The binder covers a surface of D,D-heptose 1,7-bisphosphate phosphatase from Bacteroidota that is made mostly of loops. A stretch rich in tyrosines lies beside a lysine and an isoleucine, with histidines and acidic residues nearby.

Target sequence: MKNKAIFLDRDGVINNDVGHYYIYKKDDFKLNENVILNLKKFQKNGFLLIIISNQGGISKGIYEKKDVEKVHNFLKKIFEKNGIFLKEIYYCPHHNDFENCICRKPDSLLLEKAISRFNIDVSKSYFVGDSERDIIAGKKVGMKTIKIEKNKFKISII

The starting design is a helical minibinder of 79 residues: MDYEEFEREFEEVKKKGLDAQRALLEKVERHNAPVLARLRKALPKSKGMTKADVKEDIRQLELMLKSSRKKMAEVKRKQ

A model of the two together, with the target as the first chain:
Amino acid sequence: MKNKAIFLDRDGVINNDVGHYYIYKKDDFKLNENVILNLKKFQKNGFLLIIISNQGGISKGIYEKKDVEKVHNFLKKIFEKNGIFLKEIYYCPHHNDFENCICRKPDSLLLEKAISRFNIDVSKSYFVGDSERDIIAGKKVGMKTIKIEKNKFKISII
Amino acid sequence: MDYEEFEREFEEVKKKGLDAQRALLEKVERHNAPVLARLRKALPKSKGMTKADVKEDIRQLELMLKSSRKKMAEVKRKQ
């Protein structure tokens, strides 16, 4: 195990969700304050950056995979312009009873996939989220978890 | 952002004045009313726990939009 990572939820952590029940349009995707500053610090300290998000609006017909992918490409471009390189963005397009989903947080499947694929040292890694689903998913793999206040990206201990 | 989170956010925005209140309420209406309409159209064709989740989303959005519209009427009376 050679790499350490910061895993992050998307909505309410990376991007601001004020006024939106669902966020699926590029024009509605706004970074929270201090995200760029803190992600640069994590990267400088040797952390891979990986996003894990639930996108259950797809299975409910609110938006499509292509909408999510457009938003993610937009995010990657913003980050690259600021010297931030996401190792990967994983998302679950399912909701509870659709397809007997096993990838949706609080299930840890997407974390397990990233840990194996990127040779992650869990003991040196963190999951940052704004919801209990994030905390449960991280704990299932023995990862340290940080629950932040939604839309206030403030982390003092990394 | 769900209904409870909206109510908390609005209480903070009240401290910033009527223009900020109006801006949040317009944003909530513009972004969420179309989502509610889509969920209402999806509900009859939804099954199992997906139907329950669609019903809960509808409940949340109806509460949020009703509250937002009442608050907007109050803001307009004060402007």

All structures and binding changes here are computed predictions, and none has been measured. Each mutant is built on the best design so far and compared with it, and its edits are carried forward only if it takes that design's place.

## H31F

The binder's H31, in helix 2, rests against the target's H20 and hydrogen-bonds to it. Is H31F predicted to be the better binder?

No, it is predicted to be comparable. F31 still lies against H20, and binder D57 gains contact with target K60. Ring contact may be enough here without the hydrogen bond.

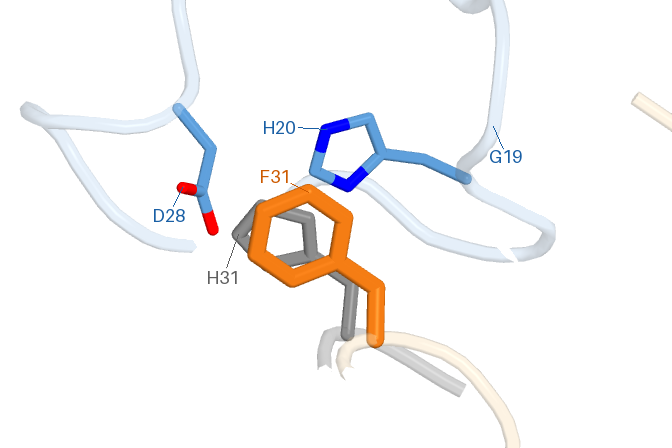
H31F near target G19, H20 and D28, with the old side chain gray, the new one orange and target residues blue. These views use one predicted model apiece and draw its polar contacts as dashes; only those that persist from model to model count as bonds in the text.

## L39V/D57E/Q60D

Binder L39, in helix 2, touches target I62. In helix 3, D57 hydrogen-bonds to target Y21 and Y22 and forms a salt bridge with target K60, while Q60 leans on Y21. What is the likely effect of L39V/D57E/Q60D?

A loss in binding is predicted. V39 still touches I62, and D60 adds a hydrogen bond to Y21. E57 keeps the salt bridge but loses its own bond to Y21. The longer acid may fit less well, though no edit can be singled out.

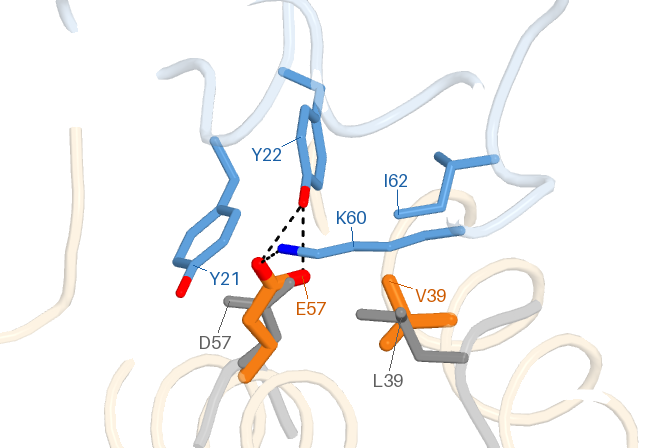
D57E and L39V with target Y21, Y22, K60 and I62.

## H31D

Binder H31 is still hydrogen-bonded to target H20. Does H31D reduce the predicted affinity?

Yes, computed affinity decreases. D31 keeps the bond but places a negative charge near target D28. Repulsion is a plausible cause, since neutral phenylalanine is tolerated.

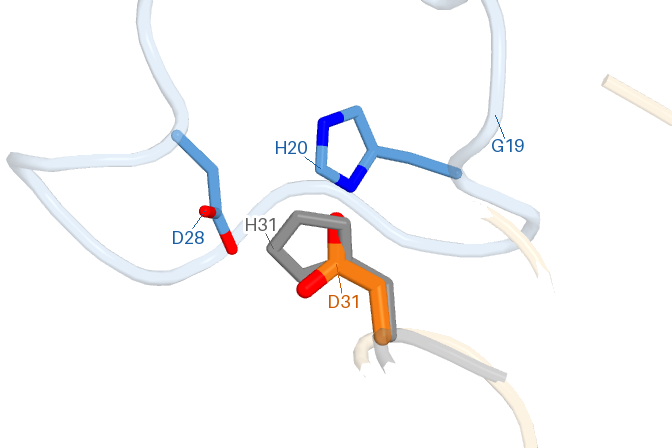
H31D with target G19, H20 and D28.

## E5S/E9D/L39M

In the binder's helix 1, E5 touches target K150 near the like-charged D17, and E9 rests on target V18. Binder L39 meets target I62. In what direction, if any, would E5S/E9D/L39M move predicted binding?

Downward, in the model. S5 and D9 only graze their partners, while M39 reaches target K60 as well as I62. Shortening the helix 1 side chains may loosen that edge, but the edits' effects are mixed together.

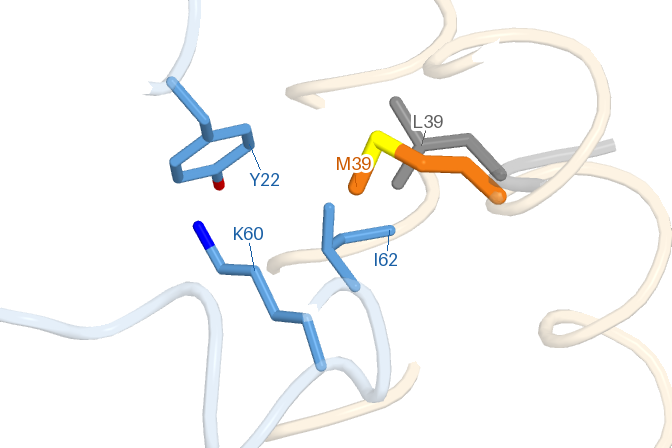
L39M with target Y22, K60 and I62.

## E9D

Binder E9 lies against target V18. Does E9D on its own lose predicted affinity?

Yes, the model has it losing affinity. D9 hardly reaches V18, and binder K27 loses contact with target G19. The charge is unchanged, so glutamate's extra carbon probably matters for covering the valine.

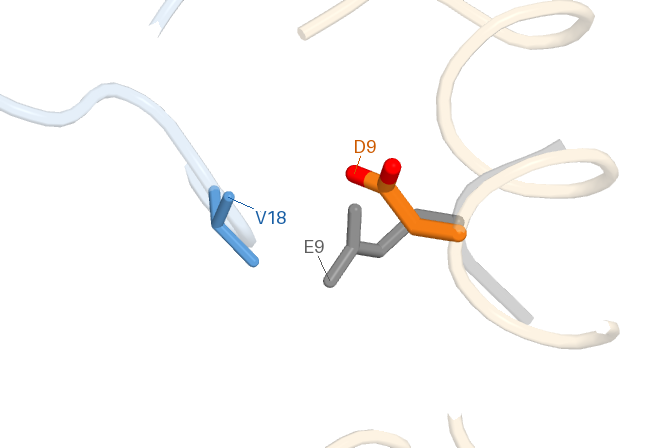
E9D beside target V18.

## N32E

Binder N32, in helix 2, hydrogen-bonds to the backbone of target G19 and Y21. Before N32E goes on an order sheet, is it expected to hurt binding?

Yes, predicted binding suffers greatly, and the model cannot place the mutant reliably. Asparagine's amide both donates and accepts hydrogen bonds. Glutamate is longer, charged and only an acceptor, so it probably cannot match this stretch of backbone.

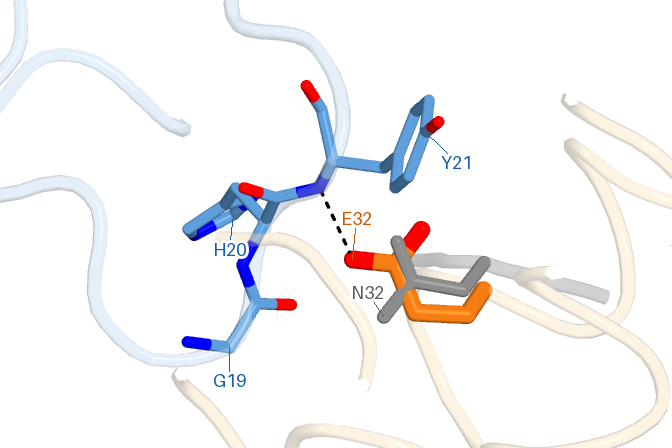
N32E with target G19, H20 and Y21.

## L39M

Binder L39 sits against target I62. Is L39M alone predicted to be the better binder?

No, it is predicted to be worse. M39 keeps the contact and binder M64 gains one with target Y21, but binder V35 leaves I62 and binder K27 leaves target G19. The longer chain may unsettle helix 2.

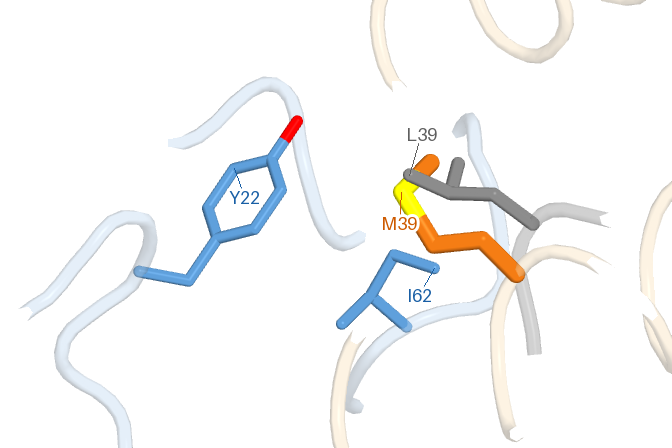
L39M with target Y22 and I62.

## M1S/D57Y/Q60R

Binder M1 lies along target D17, V18 and G19, with backbone hydrogen bonds to D17 and H20. Binder D57 links target Y21, Y22 and K60, and binder Q60 touches Y21. What is the likely effect of M1S/D57Y/Q60R?

A large loss in binding is predicted, with no dependable placement on the target. Serine offers less surface than methionine, tyrosine cannot form the salt bridge, and arginine adds bulk and charge. Any of these could be responsible.

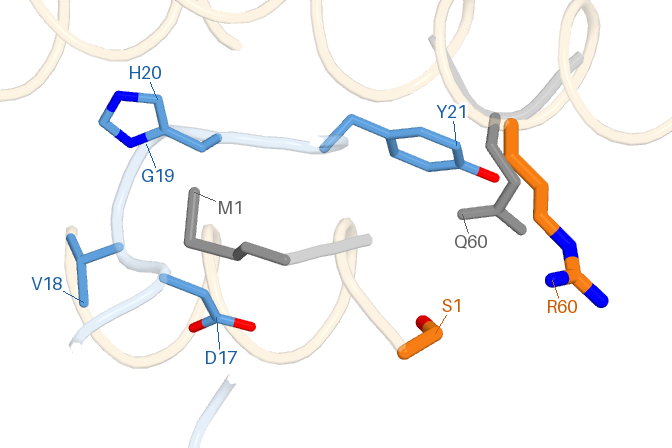
M1S and Q60R laid onto the earlier design's pose, with target D17, V18, G19, H20 and Y21.

## M49G

Binder M49, in helix 3, has no lasting contact with the target. Does M49G reduce the predicted affinity?

No, computed affinity increases, and this mutant becomes the best design so far. G49 makes no lasting contact either, so contacts do not explain the gain. Glycine may let the backbone settle differently.

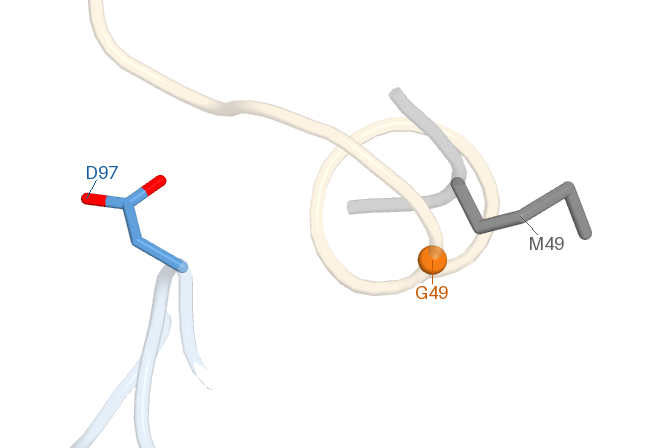
M49G near target D97.

## R38M

Binder R38, in helix 2, hydrogen-bonds to target Y24 and the backbone of target I62. In what direction, if any, would R38M move predicted binding?

Upward, in the model, so R38M joins M49G in the best design so far. M38 gives up the hydrogen bonds and rests against I62. A long, flexible, uncharged chain may suit this spot because it covers the isoleucine without shielding a charge from water.

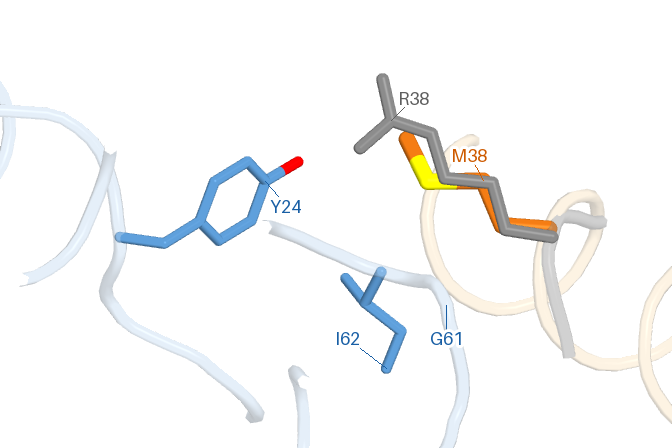
R38M with target Y24, G61 and I62.

## K47N

Binder K47, in the loop before helix 3, touches target F98. Does K47N lose predicted affinity?

No, modelled affinity is preserved, and the best design so far stands. N47 has no stable partner, and binder T50 loses contact with target N96. Both contacts appear dispensable.

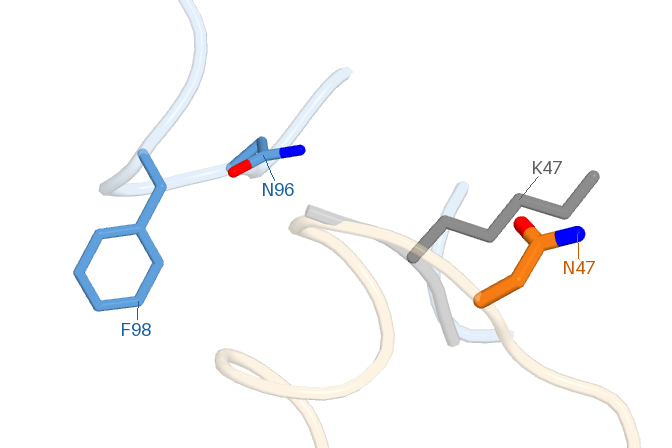
K47N with target N96 and F98.

## D2E

Binder D2, in the N-terminal loop, just brushes target Y21. Before D2E is ordered, is it expected to hurt binding?

Yes, predicted binding suffers. E2 makes fuller contact with Y21, but binder D57 no longer lies against target Y22, and binder T50 leaves target N96. The longer chain may disturb the fit around the tyrosines.

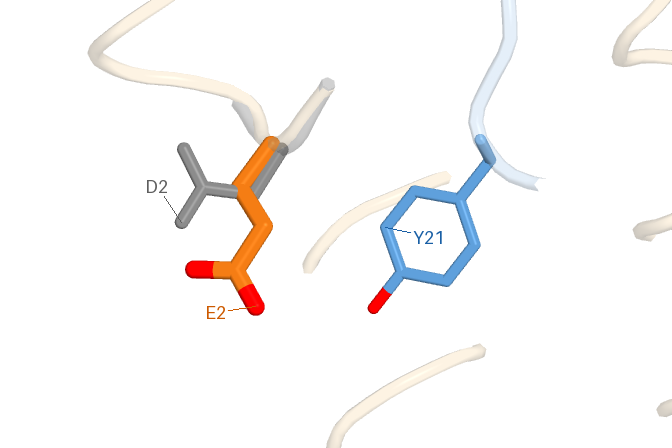
D2E beside target Y21.

## M38V

Binder M38 rests against target I62. Is M38V predicted to be the better binder?

No, it is predicted to be far worse. V38 still touches I62, so the contacts do not account for so large a drop. Valine is shorter and less comfortable in a helix, which may matter in this version of the binder.

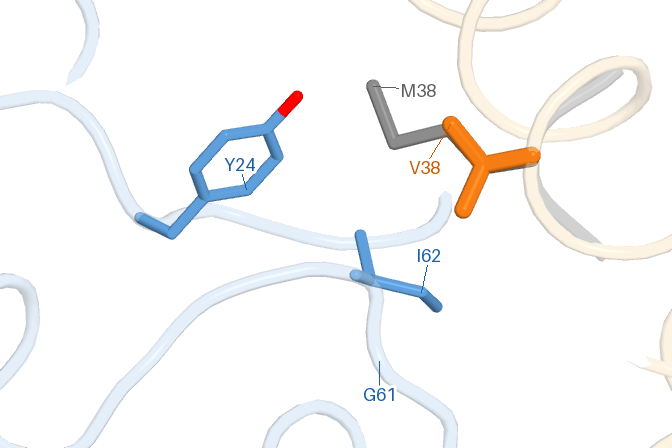
M38V with target Y24, G61 and I62.

## D57N

Binder D57 hydrogen-bonds to target Y21 and Y22 and pairs with the charge of target K60. What is the likely effect of D57N?

A loss in binding is predicted. N57 hydrogen-bonds to all of these residues, but the salt bridge and the close fit against Y22 are gone. Since the side chains are nearly the same size, the negative charge probably matters.

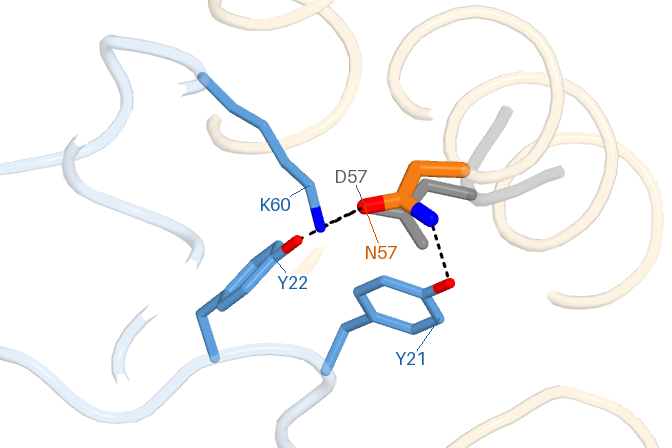
D57N with target Y21, Y22 and K60.

## D2N

Binder D2 has only a glancing contact with target Y21. Does D2N reduce the predicted affinity?

No, computed affinity holds steady, and the edit is not kept. N2 grazes Y21 in the same way, while binder T50 again leaves target N96. Together with D2E, this suggests that length matters more than charge here.

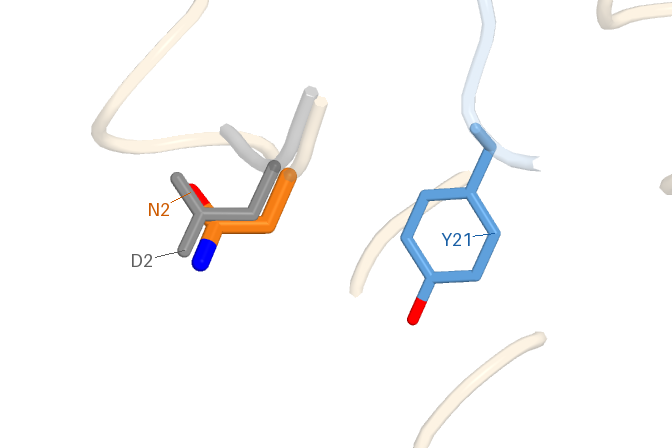
D2N beside target Y21.

## L39A/D53A/M64I

Binder L39 touches target I62. In helix 3, D53 now lies against target K60, and M64 just reaches target Y21. In what direction, if any, would L39A/D53A/M64I move predicted binding?

Upward, in the model, and all three edits enter the best design so far. A39 only grazes I62, A53 meets target H95, and I64 settles against Y21. Binder H31 gains a hydrogen bond to target D28, binder M38 moves from I62 to target Y24, and binder V35 also leaves I62.

Smaller side chains may let the helices reseat while isoleucine covers the tyrosine better, but no single edit can be credited.

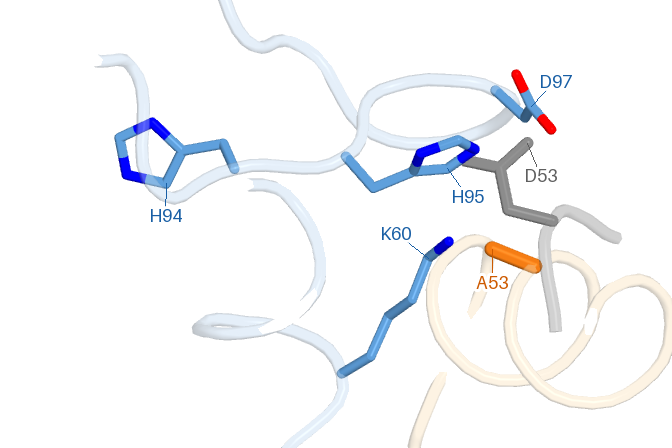
D53A with target K60, H94, H95 and D97.

## V28L

Binder V28, in helix 2, lies against target G19. Does V28L lose predicted affinity?

No, modelled affinity is preserved, and valine stays. L28 touches the same glycine, so its extra carbon seems neither to clash nor to find a new partner.

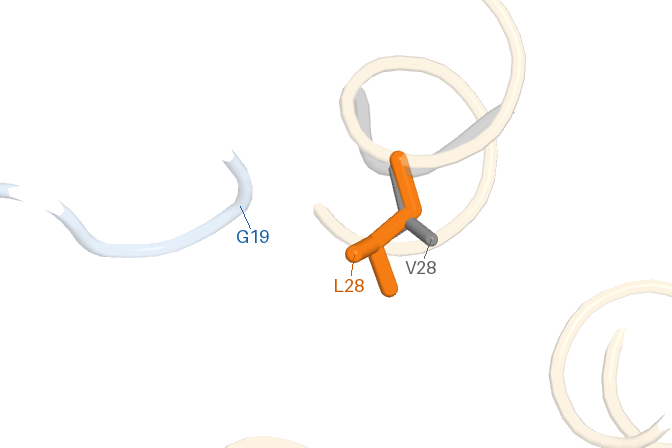
V28L beside target G19.

## V35D/T50I/A53E

Binder V35, in helix 2, touches target Y22. In helix 3, T50 touches target K60 and A53 touches target H95. Before V35D/T50I/A53E is ordered, is it expected to hurt binding?

Yes, predicted binding suffers. D35 adds a hydrogen bond to target Y24, I50 spreads across target S59, K60, H94 and N96, and E53 turns to K60. Meanwhile, binder V28 leaves target G19, binder M38 leaves Y24, and binder H31 loses its bond to target H20. The new contacts may come at the expense of helix 2's fit, though the edits cannot be separated.

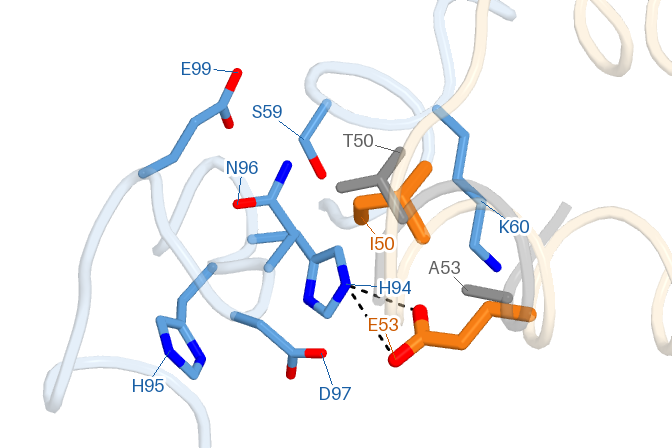
T50I and A53E with target S59, K60, H94, H95, N96, D97 and E99.

## M38V with new neighbours

With alanine next to it at position 39, binder M38 now rests on target Y24. Is M38V predicted to be the better binder in this setting?

No, it is predicted to be comparable, and methionine stays. V38 touches target I62 instead of Y24. The edit that was very costly before L39A/D53A/M64I is now tolerated, so its effect appears to depend on the surrounding residues.

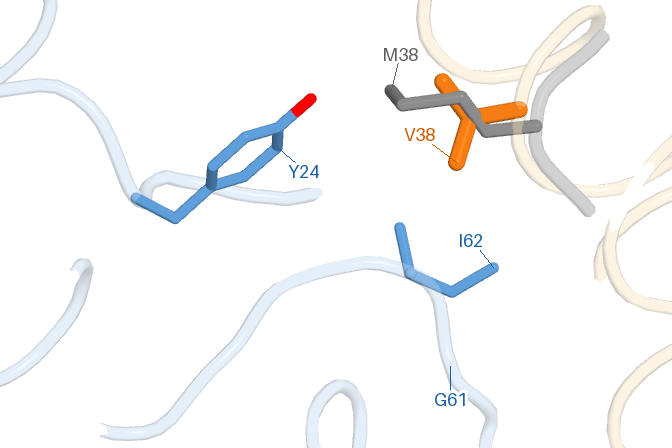
M38V with target Y24, G61 and I62.

## What this target wants

The best design overall carries R38M/L39A/M49G/D53A/M64I. It is predicted to bind far better than the start, with a confidently modelled interface.

Final sequence: MDYEEFEREFEEVKKKGLDAQRALLEKVERHNAPVLAMARKALPKSKGGTKAAVKEDIRQLELILKSSRKKMAEVKRKQ

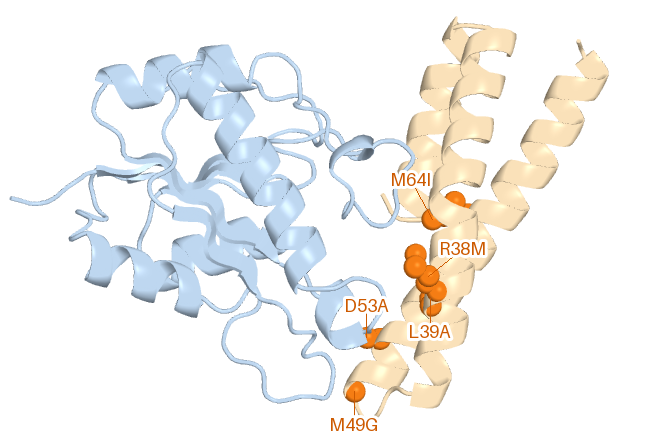
The final complex, with the target pale blue, the binder pale orange and side chains that differ from the start as orange spheres.

The predictions favor a close fit along the target loop from D17 to Y24. The binder's N32 supplies an amide to the loop backbone, and its D57 supplies a short acid that links target Y21, Y22 and K60. Binder E9 needs enough length to reach target V18. Binder M1 and K27 also hold the loop, though neither is edited alone.

At binder position 31, the predictions favor a ring against target H20, either histidine or phenylalanine. Nonpolar side chains at binder positions 35, 38, 61 and 64 cover the target's tyrosines, and methionine outperforms arginine at 38. Glycine is favored at 49, while the alanines at 39 and 53 and the isoleucine at 64 are supported only as a set.

The predictions argue against glutamate at binder position 32, an acid at 31 near target D28, removing the charge at 57, shortening 9, or lengthening 2 or 39. Valine at 38 is a risk that depends on the rest of the design, and an added contact does not by itself mean better predicted binding.